# Fitting a nanobody to the helical face of an Hpt domain

A binder at this site faced a mixed surface. Helices presented leucine, phenylalanine and tryptophan side chains close to glutamate, glutamine and arginine. Covering oily groups releases ordered water, but covering polar groups is costly unless they find new partners, so the problem was to accommodate both in a small area.

The target was an Hpt domain-containing protein from an Anaerolineales bacterium: MTEIMQELTGIGDRTPDEPLDFGRLTQTLGNELVEQLPFLLGSLLDEVPVQMSQIGYAIKADAWPEGVRMAHGLKGTSRWFAADALELAALELEEACRVENLHAAERGLLKVKLEAARLREWLERYTAHS

The starting binder was a 124-residue nanobody: DVQLVESGGGLVHPGGSLRLSCAASGRTSGILVMGWFRQAPGKDREFVAAILVVFGATYYADSVQGRFTISRDNDKNSVYLQMNSLKPEDTAVYYCAAKKGLFNYDVAEAYNYWGRGTQVTVSS

The predicted pose of the binder on its target:
């Protein structure tokens, strides 16, 4: 079943189970800066829809190098937050733009949207327990 | 509401070194990225280096990679640009810049705050 889902959707069990690796992130930030996590992650999540819209415009204008550049930035920023699932989605979007594949880029944008929503839900649970 | 003040510019011979400083003051709590841009006469302002303030991640223009190092002093709210192996083509006014967003660290138009600039001249 899982292998069949991977072949049909391309998003199955390759997506990390949690949207953010909290242990790795807190090791990077240290105790003092972890208190700023809701602000930092909120800032990322507020900007993601803007980045996705701009990538969409670049694709429509056949400005694929701009799409690559913006997806690359999203990938790198997701890495710093230890948001592995969002990083993977951004990598797939970056690759789709590099090969100028419209359908793959549209799927990549959808994956970024879904993973950003998972990360927002995670943040809401995190702040509720804090 | 944020003020950026550069210092450390000057005249050096090719192969020399300079260290630029940028002191940030005011309402700095929302700043997520600080960077350096430069502008030579008759040219567009170009990206040099950026640092993610909290994470410490650094980015460099290809033309300066391996020669320049951006760093931050958390205690002094300052950012530095160590410039080694300077070349005549590095001659420019260097600007410190800061932004509240995380993306487009290499896009000047994305930066909210700018210093007045400091001159770096590399000549025999």

Numbering runs sequentially along each chain and follows no antibody scheme. All structures and binding effects came from computer modelling, and none was measured. A script chose the changes, applying each set to the current lead, the best design up to that point. Every change was in one of the nanobody's binding loops, CDR1, CDR2 or CDR3.

Round 1. V33I lengthened a CDR1 valine that had no consistent contact with the target. Computed binding went up, and the variant became the current lead. The isoleucine made no lasting contact either, so the interface did not explain the gain, though the extra carbon may have helped support the loops.

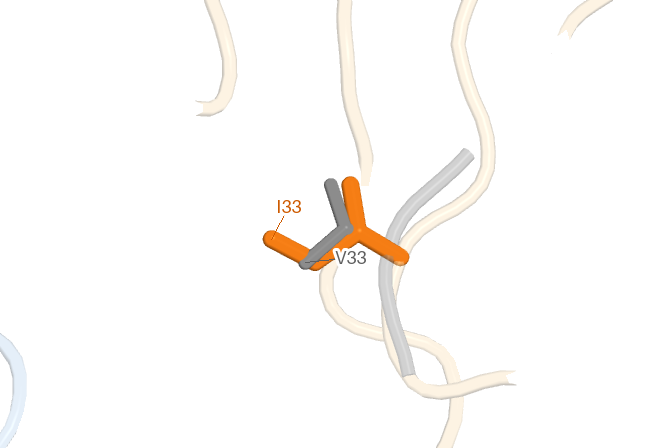
V33I, with no target residue near enough to draw; in the close-ups, old side chains are gray, new ones orange and target residues blue. In every panel, a dashed line is a polar contact in that particular model; the description keeps to bonds found in a majority of the models.

Round 2. F103A removed a CDR3 ring that lay against the target's L44, E47, Q51, G73, L74 and T77. This was expected to reduce affinity sharply, and the current lead stayed. The variant could not be placed reliably on the target. Alanine was probably too small to fill the space between the helices, which suggested that position 103 served as an anchor.

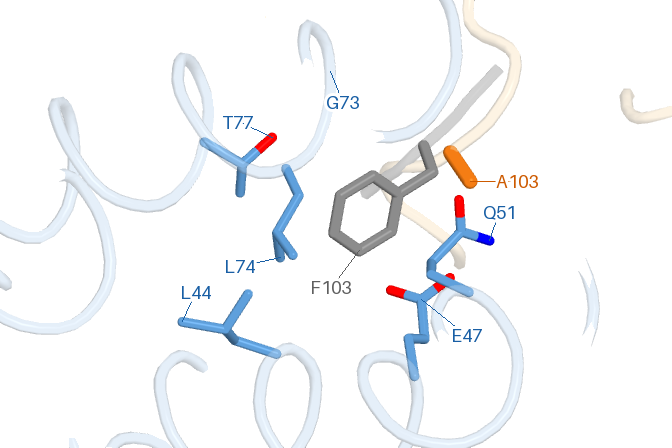
F103A laid onto the earlier design's pose, beside target residues L44, E47, Q51, G73, L74 and T77.

Round 3. L52P altered a CDR2 leucine that grazed the target's W80, while F103H replaced the ring lying by L44 and L74. The result was expected to be a much weaker binder and was dropped. Its position on the target was uncertain. Histidine is more polar than phenylalanine and may have suited those leucines poorly, but proline could also have distorted CDR2.

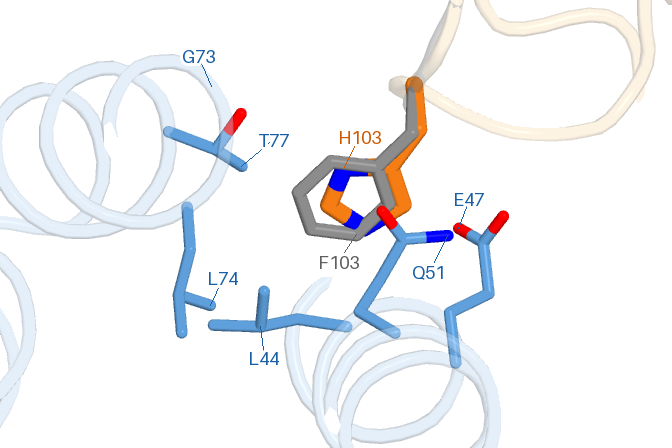
F103H laid onto the earlier design's pose, near target residues L44, E47, Q51 and L74.

Round 4. L102F and F103L swapped neighboring side chains in CDR3. L102 had touched the target's S43, L44, T77 and F81, with a backbone hydrogen bond to E47, and F103 still sat by L44 and L74. The swap was expected to enhance affinity, and both changes entered the current lead. F102 kept the leucine's contacts and also reached L40. L103 lay against L44, E47, Q51 and L74 and added its own backbone hydrogen bond to E47. Nearby, the binder's K99 formed a salt bridge with E47, and its N104 hydrogen-bonded to Q51 and Q54. The pair plausibly covered the oily surface better while letting the loop meet its polar edge, though neither change could be credited alone.

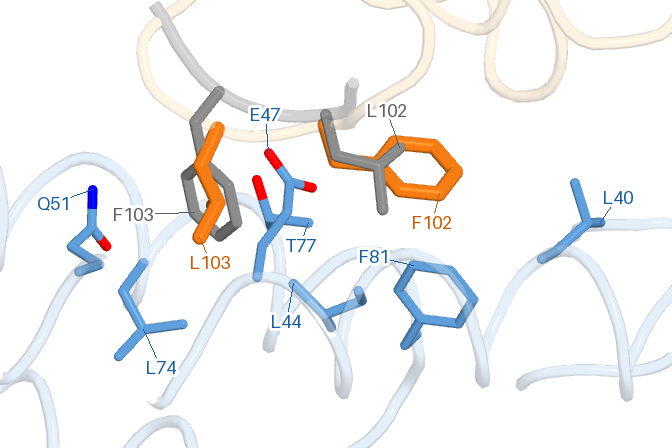
L102F and F103L among target residues L40, L44, E47, Q51, L74, T77 and F81.

Round 5. L32R put a charge in CDR1 where leucine rested on the target's F39, and L103Y replaced the leucine beside L44, E47, Q51 and L74. Computed binding went down steeply, so neither was kept. No dependable arrangement of the complex emerged. Arginine may have spoiled an oily contact, or tyrosine may have crowded the site and buried its hydroxyl without a partner.

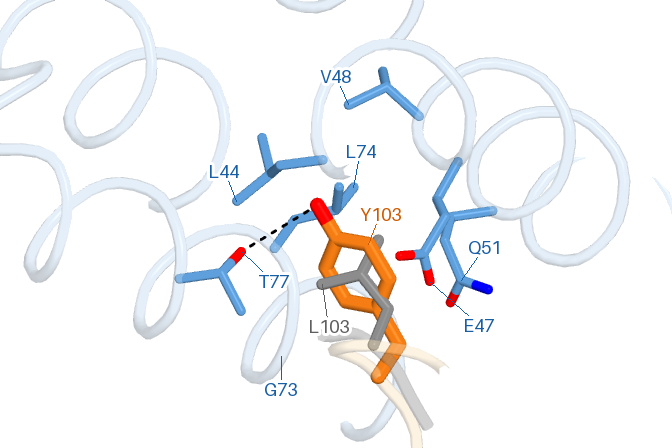
L103Y near target residues L44, E47, Q51, L74 and T77.

Round 6. L103K put lysine at the same CDR3 position, and N104A removed the amide that hydrogen-bonded to the target's Q51 and Q54. Together they were expected to reduce affinity greatly and were set aside. The model could not settle on a placement. Although E47 offered an opposite charge nearby, lysine would also have faced L44 and L74, a likely penalty on top of losing the asparagine's bonds.

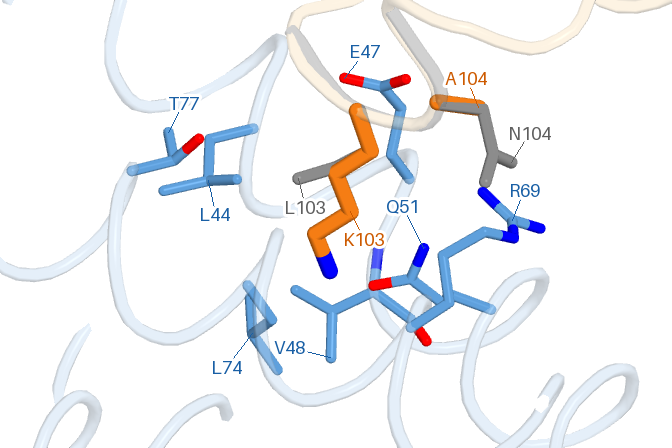
L103K and N104A laid onto the earlier design's pose, near target residues L44, E47, Q51, R69 and L74.

Round 7. L32R again replaced the leucine on the target's F39, this time with L103Q at the position beside L44 and L74. This variant was expected to be a far weaker binder than the current lead, which remained in place. Its docking was unreliable. Glutamine is near leucine in size, so polarity was a plausible problem, but the shared L32R could have accounted for both this result and round 5.

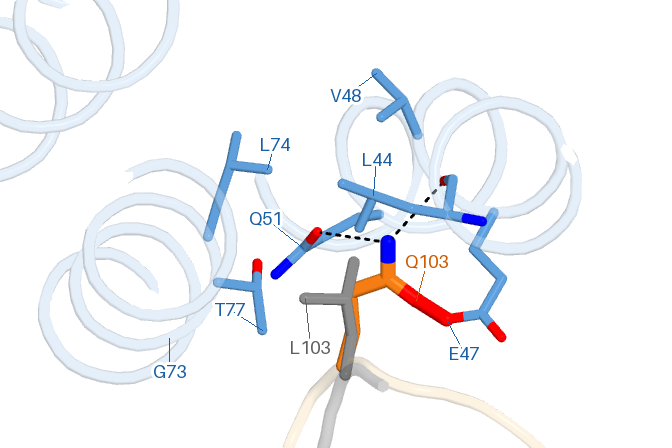
L103Q near target residues L44, E47, Q51, L74 and T77.

Round 8. G30I added a side chain in CDR1 where glycine skimmed the target's F39. F55N replaced a CDR2 ring that touched T28, L29, W80 and F81. Computed binding went down, and the pair was discarded. I30 still only skimmed F39, and N55 kept W80 alone. The binder's V54 shifted from L40 to L33 and W80, its A57 lost W80, and its F102 traded S43 for W80. A small amide probably covered this oily patch less well than the ring, although G30I may have contributed.

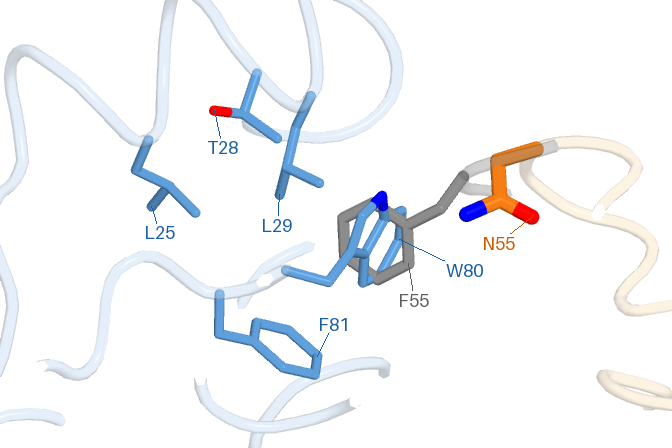
F55N beside target residues L25, T28, L29, W80 and F81.

Round 9. K99N removed the CDR3 lysine paired with the target's E47, and L103Y again replaced the leucine by L44 and L74. A large reduction in affinity was expected, and the current lead was unchanged. The variant had no trustworthy position on the target. Tyrosine had now appeared in this kind of result with different partners, which strengthened the suspicion against it without isolating its effect.

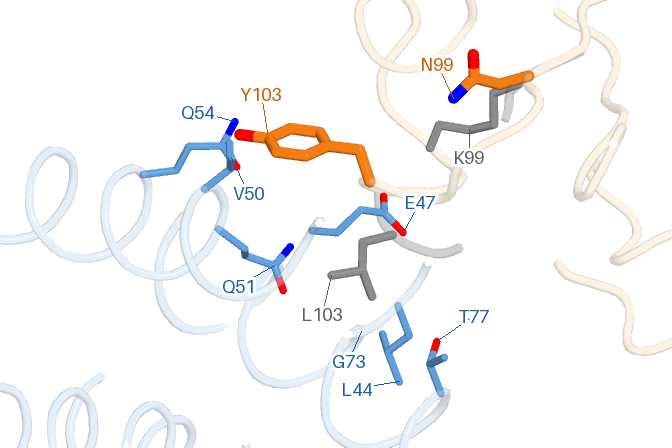
L103Y and K99N laid onto the earlier design's pose, near target residues L44, E47, Q51, Q54 and T77.

Round 10. G101E added an acidic side chain in CDR3, where glycine lightly touched the target's E47. Computed binding stayed about level, and the change was not adopted. E101 lay against E47, bringing like charges together, and the binder's K99 lost its salt bridge. The added contact may have offset those costs, or the charges may have been exposed enough to matter little. The salt bridge itself appeared dispensable.

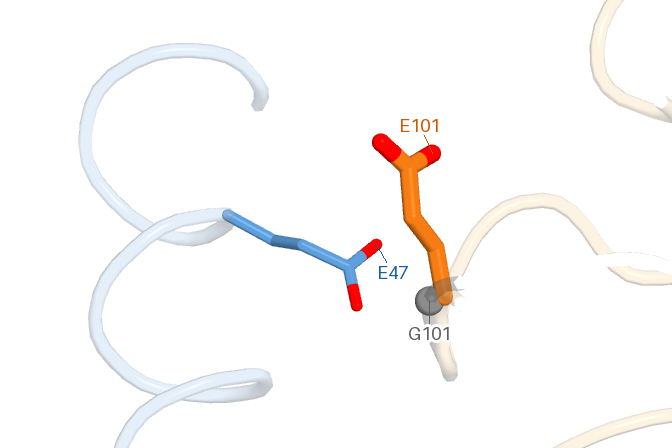
G101E next to target residue E47.

Round 11. S29L changed a CDR1 serine that brushed the target's F39, and Y59A cut back a CDR2 tyrosine that, in the current lead, only brushed W80. Computed binding went down a long way, and neither was retained. L29 found no stable contact, while A59 remained at the fringe of W80. The binder's I33 and L52 now met W80, but its F55 lost that contact, K99 lost E47 and N104 lost Q54. Such scattered effects suggested that residues with little direct contact could still help position the loops.

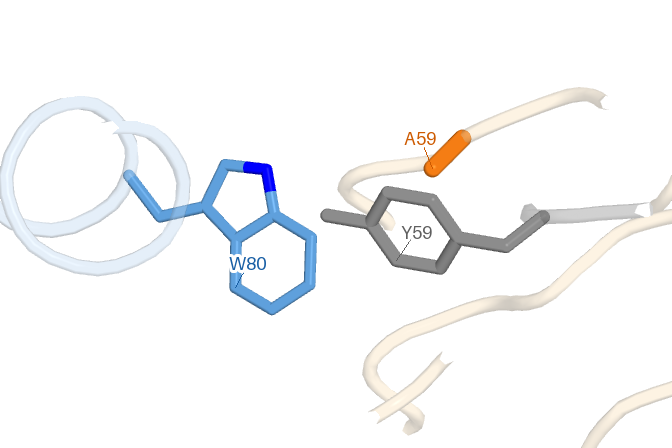
Y59A next to target residue W80.

Round 12. S29V replaced the same serine near the target's F39, and L103I moved the branch point of the side chain touching L44, E47, Q51 and L74. The design was expected to be a much weaker binder and went no further. V29 had no consistent contact. I103 kept the backbone hydrogen bond and its other neighbors but lost L74, and the binder's N104 lost its bond to Q51. Branching nearer the backbone may have limited isoleucine's reach. However, rounds 11 and 12 both removed S29, so that loss could also have been responsible.

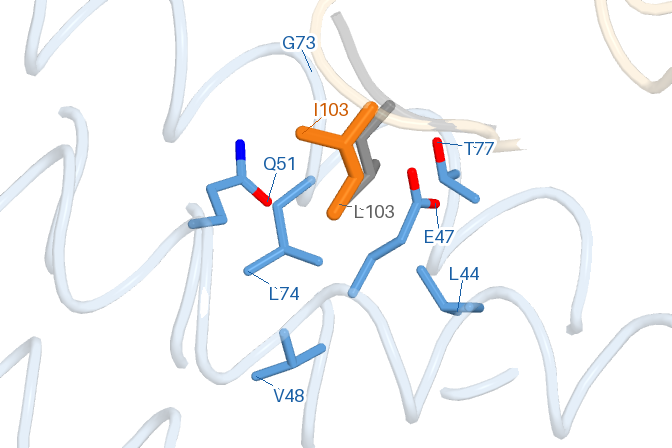
L103I near target residues L44, E47, Q51, L74 and T77.

Round 13. F55R, made alone, replaced the CDR2 ring against the target's T28, L29, W80 and F81. It was expected to reduce affinity substantially, and F55 stayed. The arginine hydrogen-bonded to the backbone of T28 and touched L33, while the binder's L52 closed on W80. Position 55 no longer met L29, W80 or F81. As with asparagine, a polar group seemed a poor substitute for the ring, even with a hydrogen bond in return.

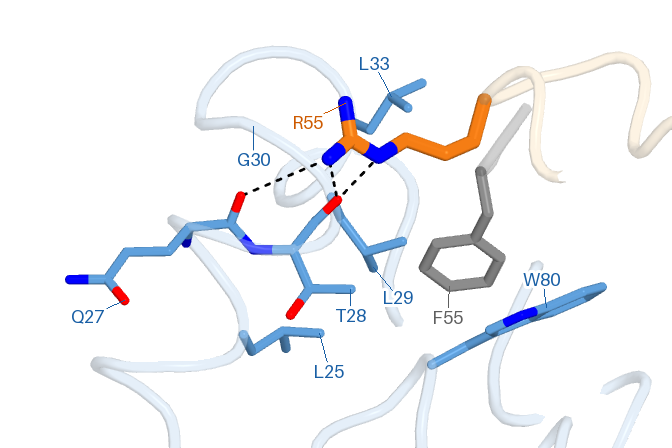
F55R near target residues T28, L29, L33 and W80.

Round 14. F102R replaced the CDR3 ring that touched the target's L40, S43, L44, T77 and F81 and whose backbone bonded to E47. Computed binding went down heavily, leaving the current lead intact. The complex could not be modelled with confidence. Since leucine and phenylalanine had both been accommodated here, the likely difficulty was burying a charge among oily side chains.

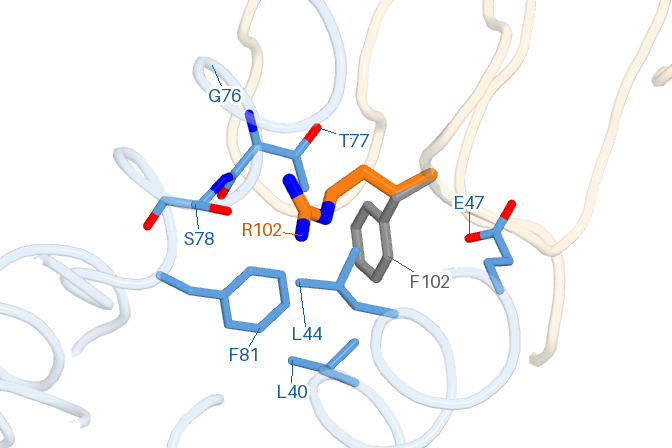
F102R laid onto the earlier design's pose, near target residues L40, L44, E47, T77 and F81.

Round 15. L52A and A57G shrank CDR2 side chains around the target's W80, which L52 had grazed and A57 had rested against. The variant was expected to be a stronger binder and became the current lead. A52 now sat against W80, while G57 touched it only lightly. The binder's Y59 and F102 also gained contact with W80, and F102 let go of S43. Less bulk probably allowed the tryptophan to settle closer to those rings, though the changes were not tested separately.

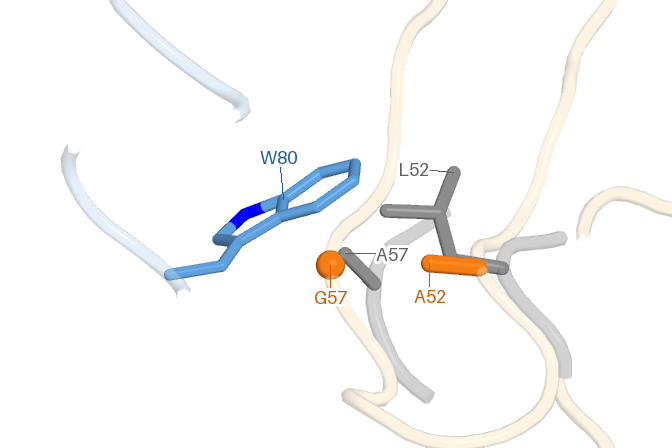
L52A and A57G around target residue W80.

The best design overall carried V33I, L52A, A57G, L102F and F103L. It was expected to be a much stronger binder than the start, and its interface was predicted with confidence.

Its sequence was: DVQLVESGGGLVHPGGSLRLSCAASGRTSGILIMGWFRQAPGKDREFVAAIAVVFGGTYYADSVQGRFTISRDNDKNSVYLQMNSLKPEDTAVYYCAAKKGFLNYDVAEAYNYWGRGTQVTVSS

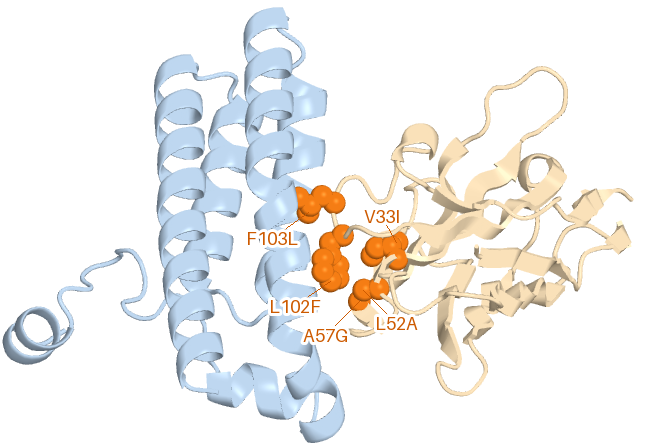
The final complex, with the target pale blue, the binder pale orange and side chains that differ from the start as orange spheres.

For this target, the predictions favored an oily core in CDR3: phenylalanine at binder position 102 against the target's L40, L44, T77, W80 and F81, and leucine at 103 against L44 and L74, both with backbone hydrogen bonds to E47. In CDR2, they favored F55 over the target's L29, W80 and F81, with small residues at 52 and 57 and Y59 beside W80. The binder's L32 and V54 covered F39 and L40. Polar contacts lay around this core, where the binder's N104 bonded to Q51 and Q54, its D106 paired with R69, and its Y59 bonded to the backbone of G73.

The clearest things to avoid, by these predictions, were arginine at 55 or 102 and alanine at 103. Polar residues or isoleucine at 103, and replacements of the binder's S29, L32 or Y59, also lowered computed binding, but were only tried alongside other changes.